# Fitting a nanobody to the helices of ribosomal protein bS20

An arginine projects from a helix of the target, beside a patch of leucines and isoleucines, offering a binder both a charged tip to pair with and a long stem to lie against. The target is the small ribosomal subunit protein bS20 from Acidobacteriota, and the binder is a nanobody of 116 residues.

Target sequence: MAKRTKSALKANRQNIKRRAHNRQMRSTLRSALKSIRASLDAKDLTGAKAALRRTVSIVDKMATKGIIHRNTAARYKSRIAGRLTKTAV

Starting nanobody: EVQLVESGGGLVQAGGSLRLSCAASGSTISTSRLGWYRQAPGKQRVVVASISSGGITDYSNSVKGRFTISRDNAKNTVYLQMNSLKPEDTAVYYCWLDDEDFEEYWGQGTQVTVSS

Co-folded model of the target and the binder:
């Protein structure tokens, strides 16, 4: 056989694992964004700043893994930081 | 494409009332934070009122007790009831929407002019 069947099966298993990981990372991001909004709605700036640091880590990791575009990650970071500034006023 | 269309602005005498409306399209408002900003001539745009997705309101000190923000998620609309209007309330009023992804959207604005 020109290509080994084991290589095709391994690639398929890695694709299934990759898709599951991507879904988990997107769920983690959505949960982090919800946490920031809850803190802002409660006017808890300390909680919002802590959640921002966690969200930055998540979006940077997702961009590095190609799960989201770098521009998307930059938009999340810029918008959330801006909201903290507006709320502090 | 999210669009916000303000209405209800106009000329009113001091002590009068106006109700501003902002109809949203292209996105549901149910999970969004909404607000009204205003910009007086020669001044920066500043927040007037905001309302969270859960109905928590916040007002600038200059409008507390006179203005009421409300939302109607079924009509995809946010309102600003403005009572006891003063000449210093004269401004262009902008509808503001901040969605769950922290994307901001702005209306084109509606003029409110309060004469003495």
């Amino acid at each position: 056989m020109a290509k080994r069947t084991k290589s095709a099966l391994k690639a398929n298993r890695q694709n299934i694992k990759r898709r599951a990981h991507n879904r988990q990372m997107r769920s983690t991001l959505r949960s982090a964004l919800k946490s920031i909004r809850a803190s802002l709605d409660a006017k808890d700036l300390t909680g919002a700043k802590a959640a921002l640091r966690r969200t930055v880590s998540i979006v940077d990791k997702m961009a590095t893994k190609g799960i989201i575009h770098r521009n998307t990650a930059a938009r999340y970071k810029s918008r959330i930081a801006g909201r903290l500034t507006k709320t502090a006023v | 494409e999210v669009q916000l269309v303000e209405s209800g602005g106009g000329l009113v005498q001091a002590g009068g009332s106006l109700r501003l409306s902002c109809a949203a399209s292209g996105s549901t408002i149910s999970t969004s934070r909404l607000g009204w900003y205003r910009q007086a001539p020669g001044k920066q745009r500043v927040v007037v009122a905001s309302i969270s997705s859960g109905g928590i309101t916040d007002y600038s000190n200059s409008v507390k007790g006179r203005f009421t923000i409300s939302r109607d998620n079924a009509k995809n609309t946010v309102y600003l009831q403005m009572n006891s209007l003063k000449p210093e309330d004269t401004a262009v009023y902008y509808c503001w929407l901040d969605d769950e992804d922290f994307e901001e959207y702005w209306g084109q604005g509606t003029q409110v002019t309060v004469s003495s």

All structures and binding effects here are computational predictions, and none is measured. Residues are numbered sequentially along each chain, without an antibody numbering scheme, and every mutation is in the binder. The starting design serves as the first running best.

## The CDR3 tip and the CDR2 flank

The first variant changes aspartate 101 to valine. In the third complementarity-determining region, CDR3, Asp101 lies against the target's Tyr76 and hydrogen-bonds to it. The variant probably binds worse, according to the prediction. No reliable complex emerges, but a plausible cause is that valine's side chain cannot form the hydrogen bond.

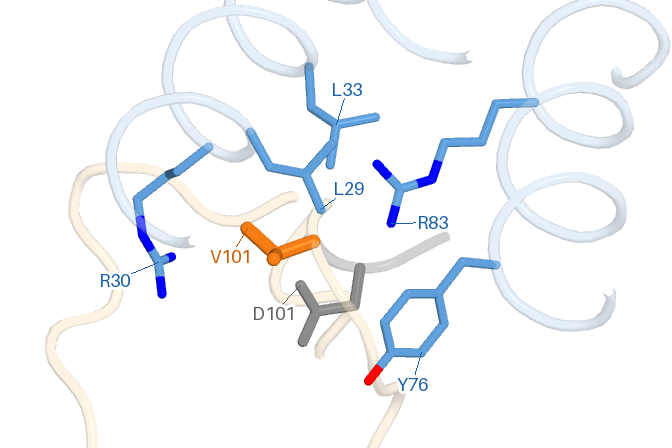
Aspartate 101 to valine, with the old side chain in gray, the new one in orange, and target residues including Leu33 and Tyr76 in blue. The close-ups each come from a single predicted structure, whose polar contacts are dashed; the description keeps to bonds found in a majority of the models.

The binder is next altered by mutating serine 52 to aspartate, at a CDR2 position that grazes the target's Asp41. Its predicted grip is thereby loosened. The model cannot place this variant with confidence, so repulsion between the neighboring carboxylates is only an inference.

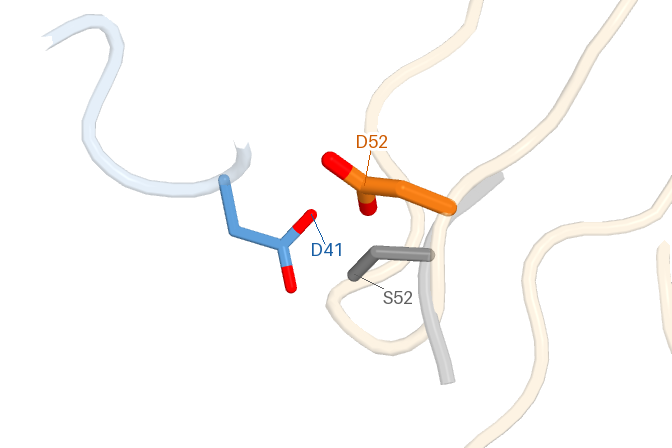
Serine 52 to aspartate, beside the target's Asp41.

Another variant combines threonine 57 to valine with phenylalanine 102 to tryptophan. Thr57 has no lasting contact, while Phe102 rests among the target's Leu33, Ile36, Arg37, Ile80 and Arg83. Modelled in complex with the target, this variant is a far stronger binder, and both mutations are carried forward.

Trp102 hydrogen-bonds to the backbone of target Leu33 and extends the packing to Leu40, Tyr76 and Arg79, with backbone hydrogen bonds to Arg75 and Arg79. Val57 only brushes target Lys43, and the binder's Asp101 lets go of Tyr76. The larger indole ring, with its hydrogen-bond donor, is the likelier source of the gain, although this variant does not separate the mutations.

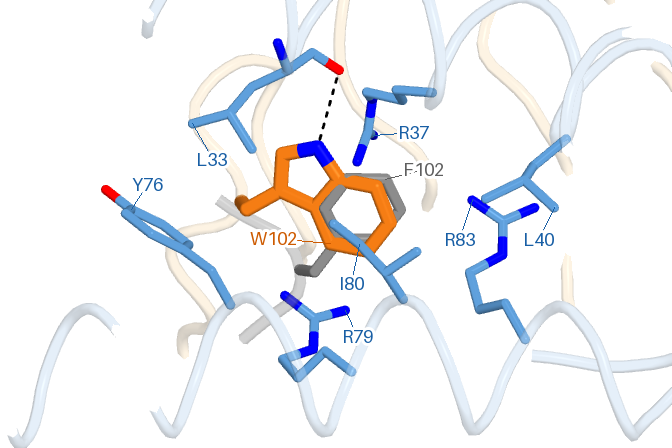
Phenylalanine 102 to tryptophan, among target residues including Leu33, Leu40, Tyr76 and Ile80.

## The acidic stretch of CDR3 and its surroundings

Serine 50 to methionine comes together with glutamate 100 to tyrosine. Ser50 just reaches the target's Val89, and Glu100 lies along target Lys34 in a salt bridge. The variant's computed grip loosens greatly. No dependable pose shows why: the lost charge pair, the added bulk at position 50, or both could be responsible.

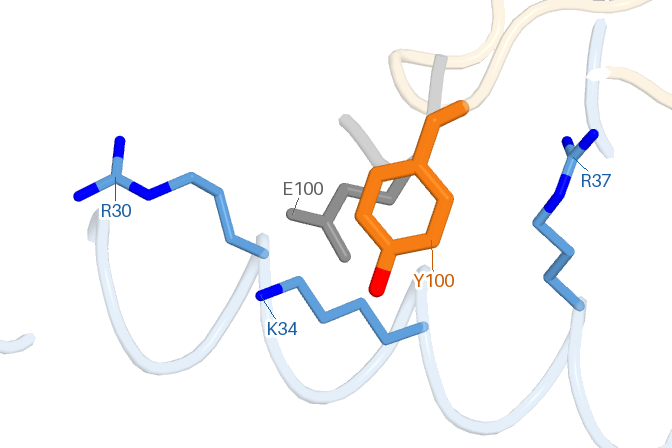
Glutamate 100 to tyrosine, near the target's Arg30, Lys34 and Arg37.

Consider aspartate 98 to asparagine. Asp98 forms salt bridges with the target's Arg37 and Arg79, plus a backbone hydrogen bond to Arg37. The mutation is predicted to worsen binding greatly, and the complex becomes uncertain. Because asparagine keeps nearly the same shape, the missing negative charge is the likely cause.

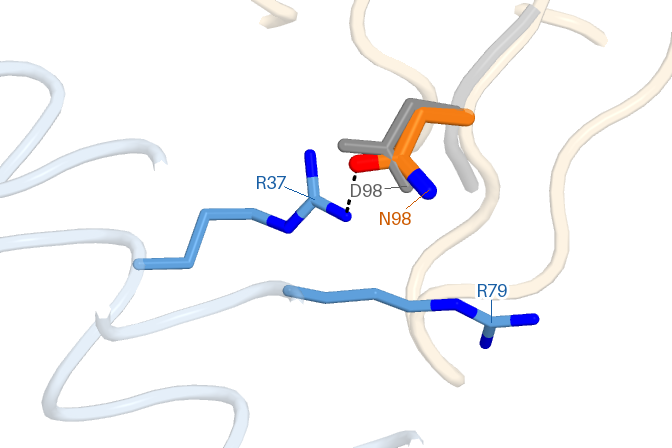
Aspartate 98 to asparagine, with the target's Arg37 and Arg79.

Mutating aspartate 98 to tyrosine offers the same two arginines an aromatic ring. Predicted affinity, with the running best as reference, decreases sharply, and no trustworthy pose is found. Tyrosine can stack against arginine, but here that appears to be no substitute for salt bridges.

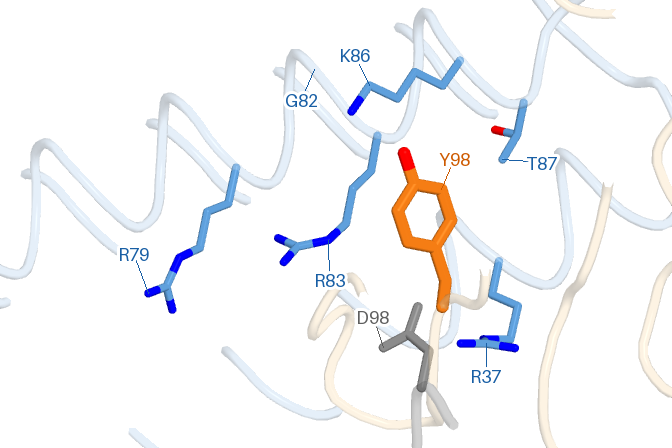
Aspartate 98 to tyrosine, with target residues including Arg37, Arg79 and Arg83.

The next variant pairs aspartate 58 to isoleucine with tryptophan 102 to valine. Asp58 makes a salt bridge with target Lys43, while Trp102 covers the patch around target Leu33 and Ile80. This variant is expected to bind far worse. Its placement is unresolved, and either the lost charge or valine's much smaller surface could account for the result.

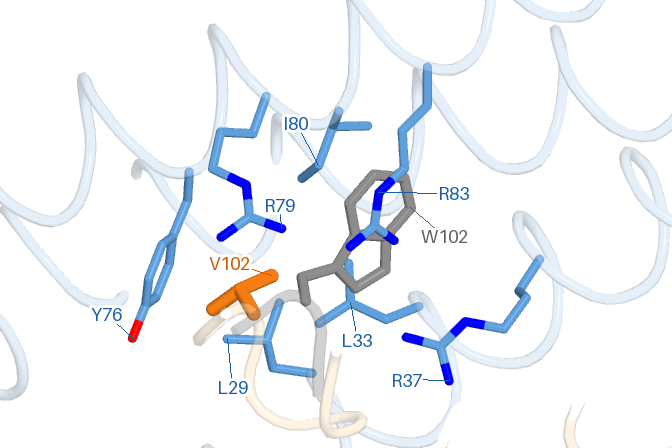
Tryptophan 102 to valine, facing target residues including Leu33, Tyr76 and Ile80.

The binder is then altered by aspartate 98 to glutamate, which lengthens the acid facing target Arg37 and Arg79 by one methylene. Its modelled grip is loosened. Glu98 keeps its bonds to Arg37 but pairs with Arg83 in place of Arg79, and the binder's Trp102 loses its backbone hydrogen bond to target Arg75. Keeping the charge seems to preserve a defined complex, although the longer reach fits this design less well.

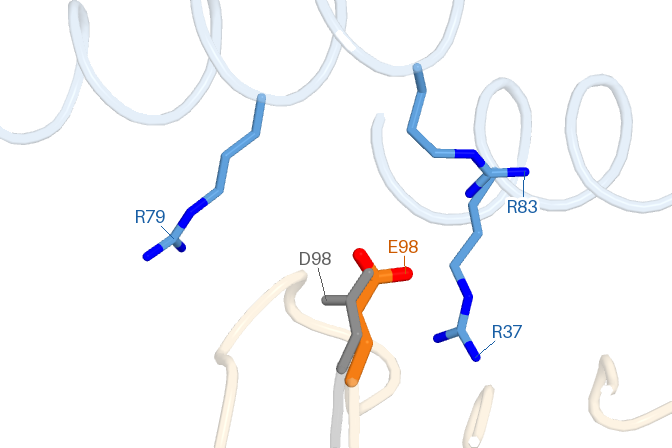
Aspartate 98 to glutamate, with the target's Arg37, Arg79 and Arg83.

## CDR1 and the arginine cluster

Arginine 33 to glutamate is combined with serine 50 to tyrosine. The binder's Arg33 leans on target Arg83 and Val89, close to the like charges of Arg37, Arg79 and Arg83, while Ser50 skims Val89. As modelled, the variant is seemingly a far weaker binder, with no well-defined pose. The charge reversal looks attractive on paper, but lost arginine packing or a bulky ring at position 50 may outweigh any benefit.

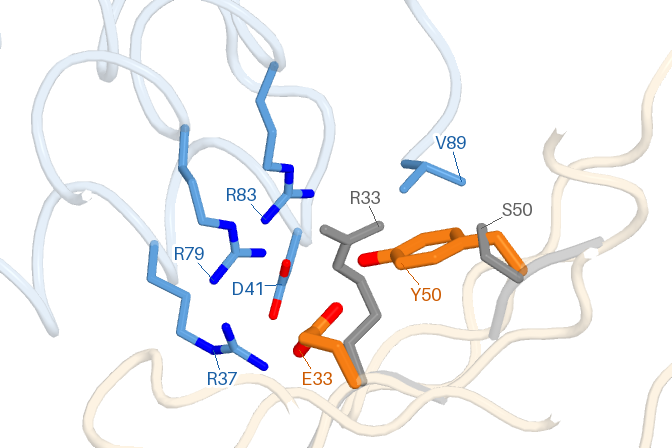
Arginine 33 to glutamate and serine 50 to tyrosine, laid onto the earlier design's pose near target residues including Arg37, Arg79, Arg83 and Val89.

Serine 30 to arginine accompanies tryptophan 102 to phenylalanine. Ser30 has no steady partner, whereas Trp102 touches target Tyr76 and bonds to the backbone of Leu33. The variant's predicted grip loosens. The new arginine finds no partner either, and Phe102 occupies the hydrophobic patch without those two interactions. Since Val57 is still present, this supports tryptophan as the source of the earlier gain, although an effect of position 30 cannot be excluded.

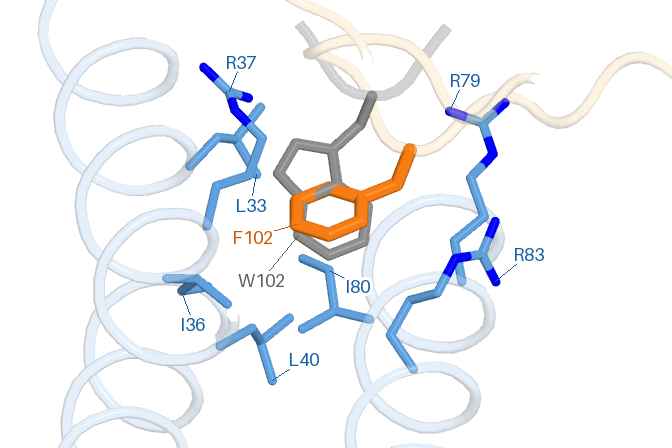
Tryptophan 102 to phenylalanine, among target residues including Leu33, Ile36, Leu40 and Ile80.

## The center of the CDR3 contact

Consider aspartate 98 to glycine together with aspartate 99 to histidine. Both aspartates make backbone hydrogen bonds to target Arg37, and Asp98 also pairs with the charges of Arg37 and Arg79. The combination is computed to worsen binding greatly, leaving no credible pose. Removing two acids beside these arginines is probably costly, and glycine may also make the loop more flexible.

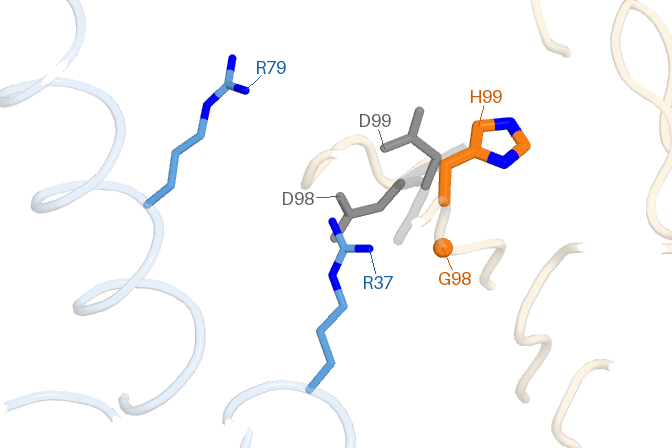
Aspartate 98 to glycine and aspartate 99 to histidine, with the target's Arg37 and Arg79.

Aspartate 98 to leucine replaces the partner of those arginines with a similarly branched hydrocarbon. Predicted affinity falls far below that of the running best, and the binder has no settled position. As with asparagine, a similar shape apparently cannot make up for the charge.

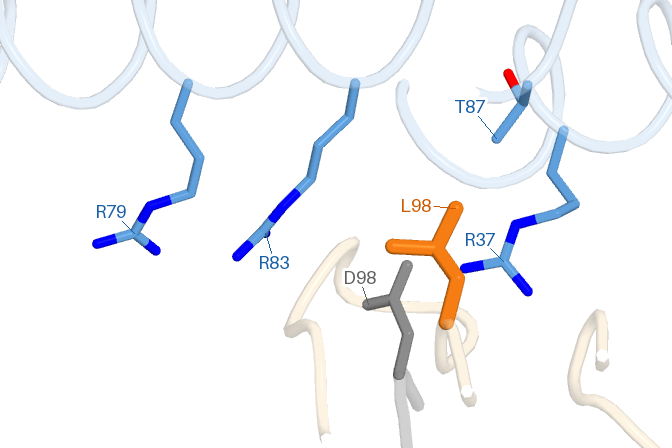
Aspartate 98 to leucine, near the target's Arg37, Arg79, Arg83 and Thr87.

Tryptophan 102 to glutamine exchanges the ring lying on target Leu33, Leu40, Tyr76 and Ile80 for an amide. The variant probably binds far worse, by the model's estimate, and yields no reliable complex. Glutamine can still donate a hydrogen bond, which suggests that this position needs a broad nonpolar surface.

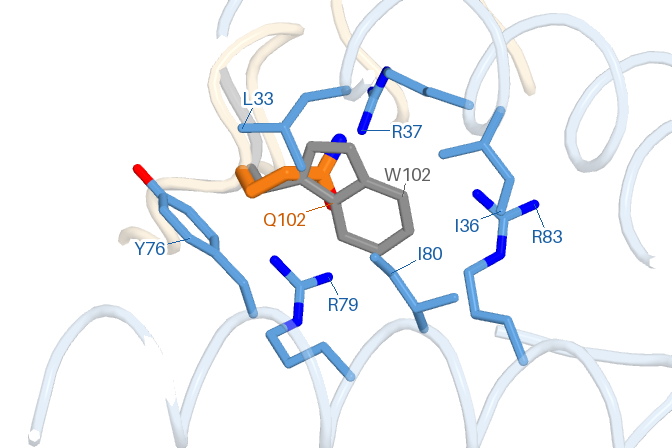
Tryptophan 102 to glutamine, laid onto the earlier design's pose among target residues including Leu33, Tyr76 and Ile80.

## The rim of the interface

The binder is altered by serine 52 to aspartate and glutamate 104 to tyrosine. In the running best, Ser52 sits against target Asp41, and Glu104 lies along target Arg79 in a salt bridge. The predicted grip is thereby much loosened.

Tyr104 contacts target Arg79 and Val89, but Asp52 hardly meets Asp41. The binder's Ile56 and Asp58 also lose their contacts in the target's Ala42 and Lys43 region. This retreat of CDR2 fits the repulsion suspected for Asp52 alone, although the tyrosine may contribute.

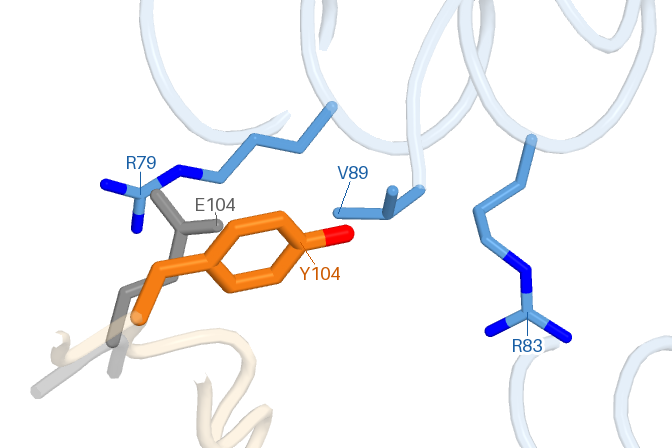
Glutamate 104 to tyrosine, with the target's Arg79, Arg83 and Val89.

Serine 50 to tryptophan puts the largest side chain where a small one lightly touches target Val89. The modelled variant is seemingly a far weaker binder. Trp50 reaches target Lys43 and Thr87, while the binder's Arg33 comes away from target Arg83. Other contacts form too, so the contacts alone do not explain the result. Bulk here may shift the whole binder, an idea consistent with the methionine and tyrosine variants.

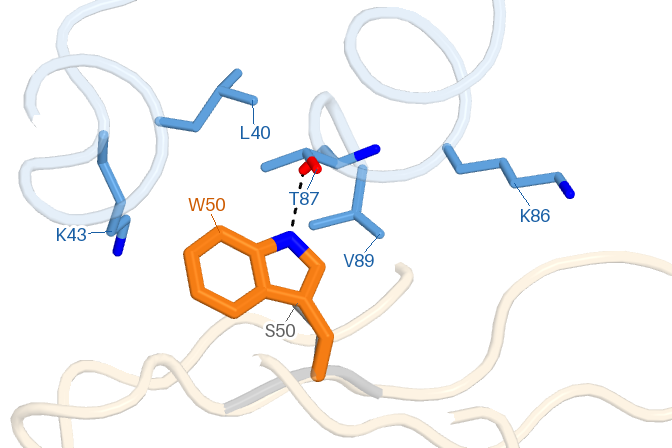
Serine 50 to tryptophan, with the old binder laid onto the new pose near target residues including Lys43, Thr87 and Val89.

## CDR3 along the arginine-rich helix

Glutamate 103 to arginine reverses the charge of a residue that forms a salt bridge with target Arg75. The variant's predicted grip tightens, and it becomes the running best.

Arg103 lies against Arg75 despite their like charges. Meanwhile the binder's Asp101 leaves target Arg30, gains a salt bridge and a backbone hydrogen bond with Arg75, and again hydrogen-bonds to Tyr76. This exchange of partners plausibly outweighs the losses, which include the bridge from binder Glu100 to target Lys34.

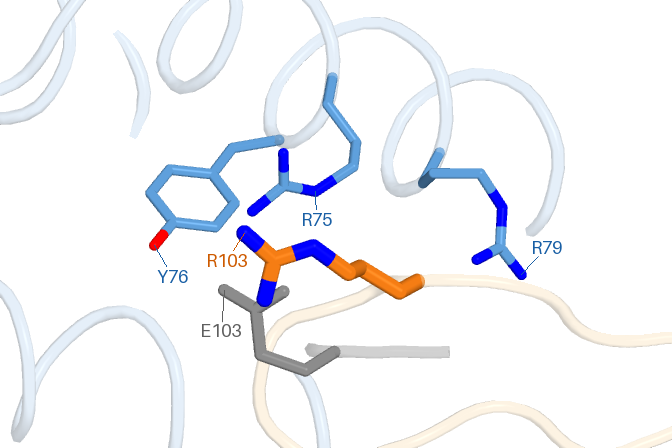
Glutamate 103 to arginine, with the target's Arg75, Tyr76 and Arg79.

Consider glutamate 104 to isoleucine, at a residue that both rests on target Arg79 and pairs with its charge. The mutation is predicted to improve binding and is carried forward. Ile104 stays against Arg79 and also reaches target Val89, so nonpolar packing seems worth more here than the salt bridge. Tyrosine reaches the same partners in the earlier variant, where Asp52 may mask any benefit.

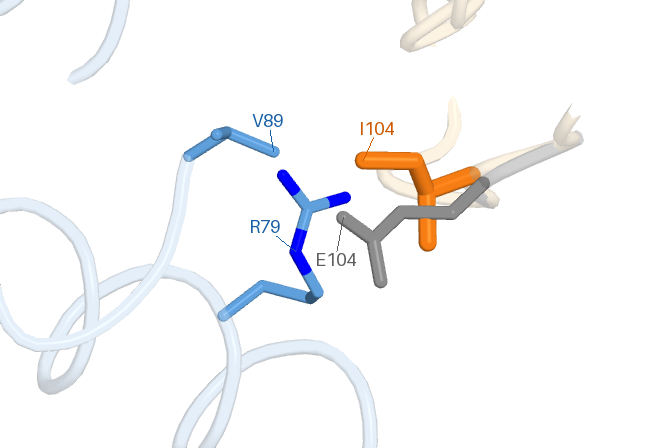
Glutamate 104 to isoleucine, with the target's Arg79 and Val89.

Aspartate 98 to glutamate is now tried alongside Arg103 and Ile104, with Asp98 still bridging target Arg37 and Arg79. Computed affinity is roughly maintained, and the running best keeps its aspartate. Glu98 holds both bridges and adds one to target Arg83, while the binder's Ile104 loses contact with Val89. These changes may cancel, and the retained Arg79 bridge may explain why glutamate is tolerated this time.

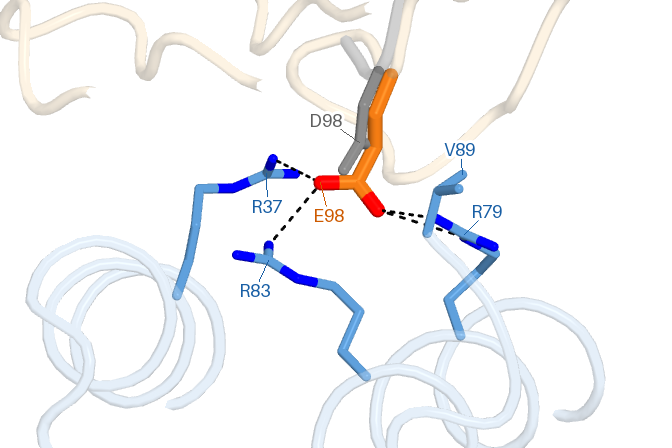
Aspartate 98 to glutamate, with the target's Arg37, Arg79, Arg83 and Val89.

## The whole interface

The best design overall carries threonine 57 to valine, phenylalanine 102 to tryptophan, glutamate 103 to arginine and glutamate 104 to isoleucine. It is predicted to bind far better than the starting nanobody, and its interface is modelled with confidence.

Final sequence: EVQLVESGGGLVQAGGSLRLSCAASGSTISTSRLGWYRQAPGKQRVVVASISSGGIVDYSNSVKGRFTISRDNAKNTVYLQMNSLKPEDTAVYYCWLDDEDWRIYWGQGTQVTVSS

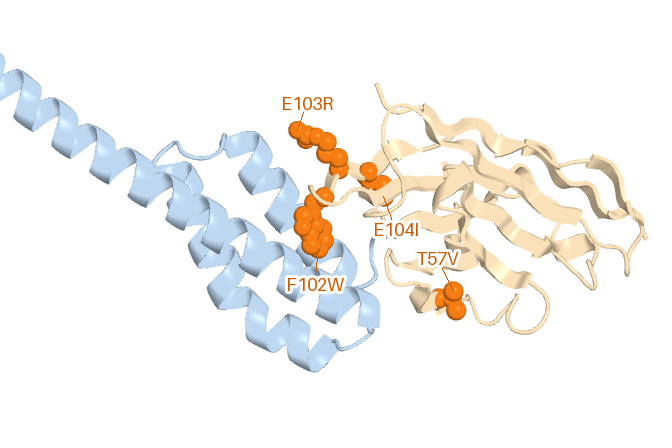
The final complex, with the target in pale blue, the binder in pale orange, and side chains that differ from the start as orange spheres.

The predictions favor an interface carried by CDR3, with tryptophan at 102 to cover the patch around target Leu40, Tyr76 and Ile80, and an acid at 98 to pair with target Arg37 and Arg79. Aspartate is the safer acid, since tolerance of glutamate depends on its surroundings. They also favor isoleucine at 104 and arginine at 103, with the binder's Asp101 available to engage target Arg75. Even on this positively charged surface, some acids are better replaced by side chains that pack.

In CDR2, the favored design keeps serine at 50 and 52, and Asp58 opposite target Lys43. Val57 makes a backbone hydrogen bond to that lysine, but its own contribution is never isolated. The predictions argue against a neutral residue at 98, a smaller side chain at 102, valine at 101, bulk at 50, and an acid at 52 facing the target's Asp41.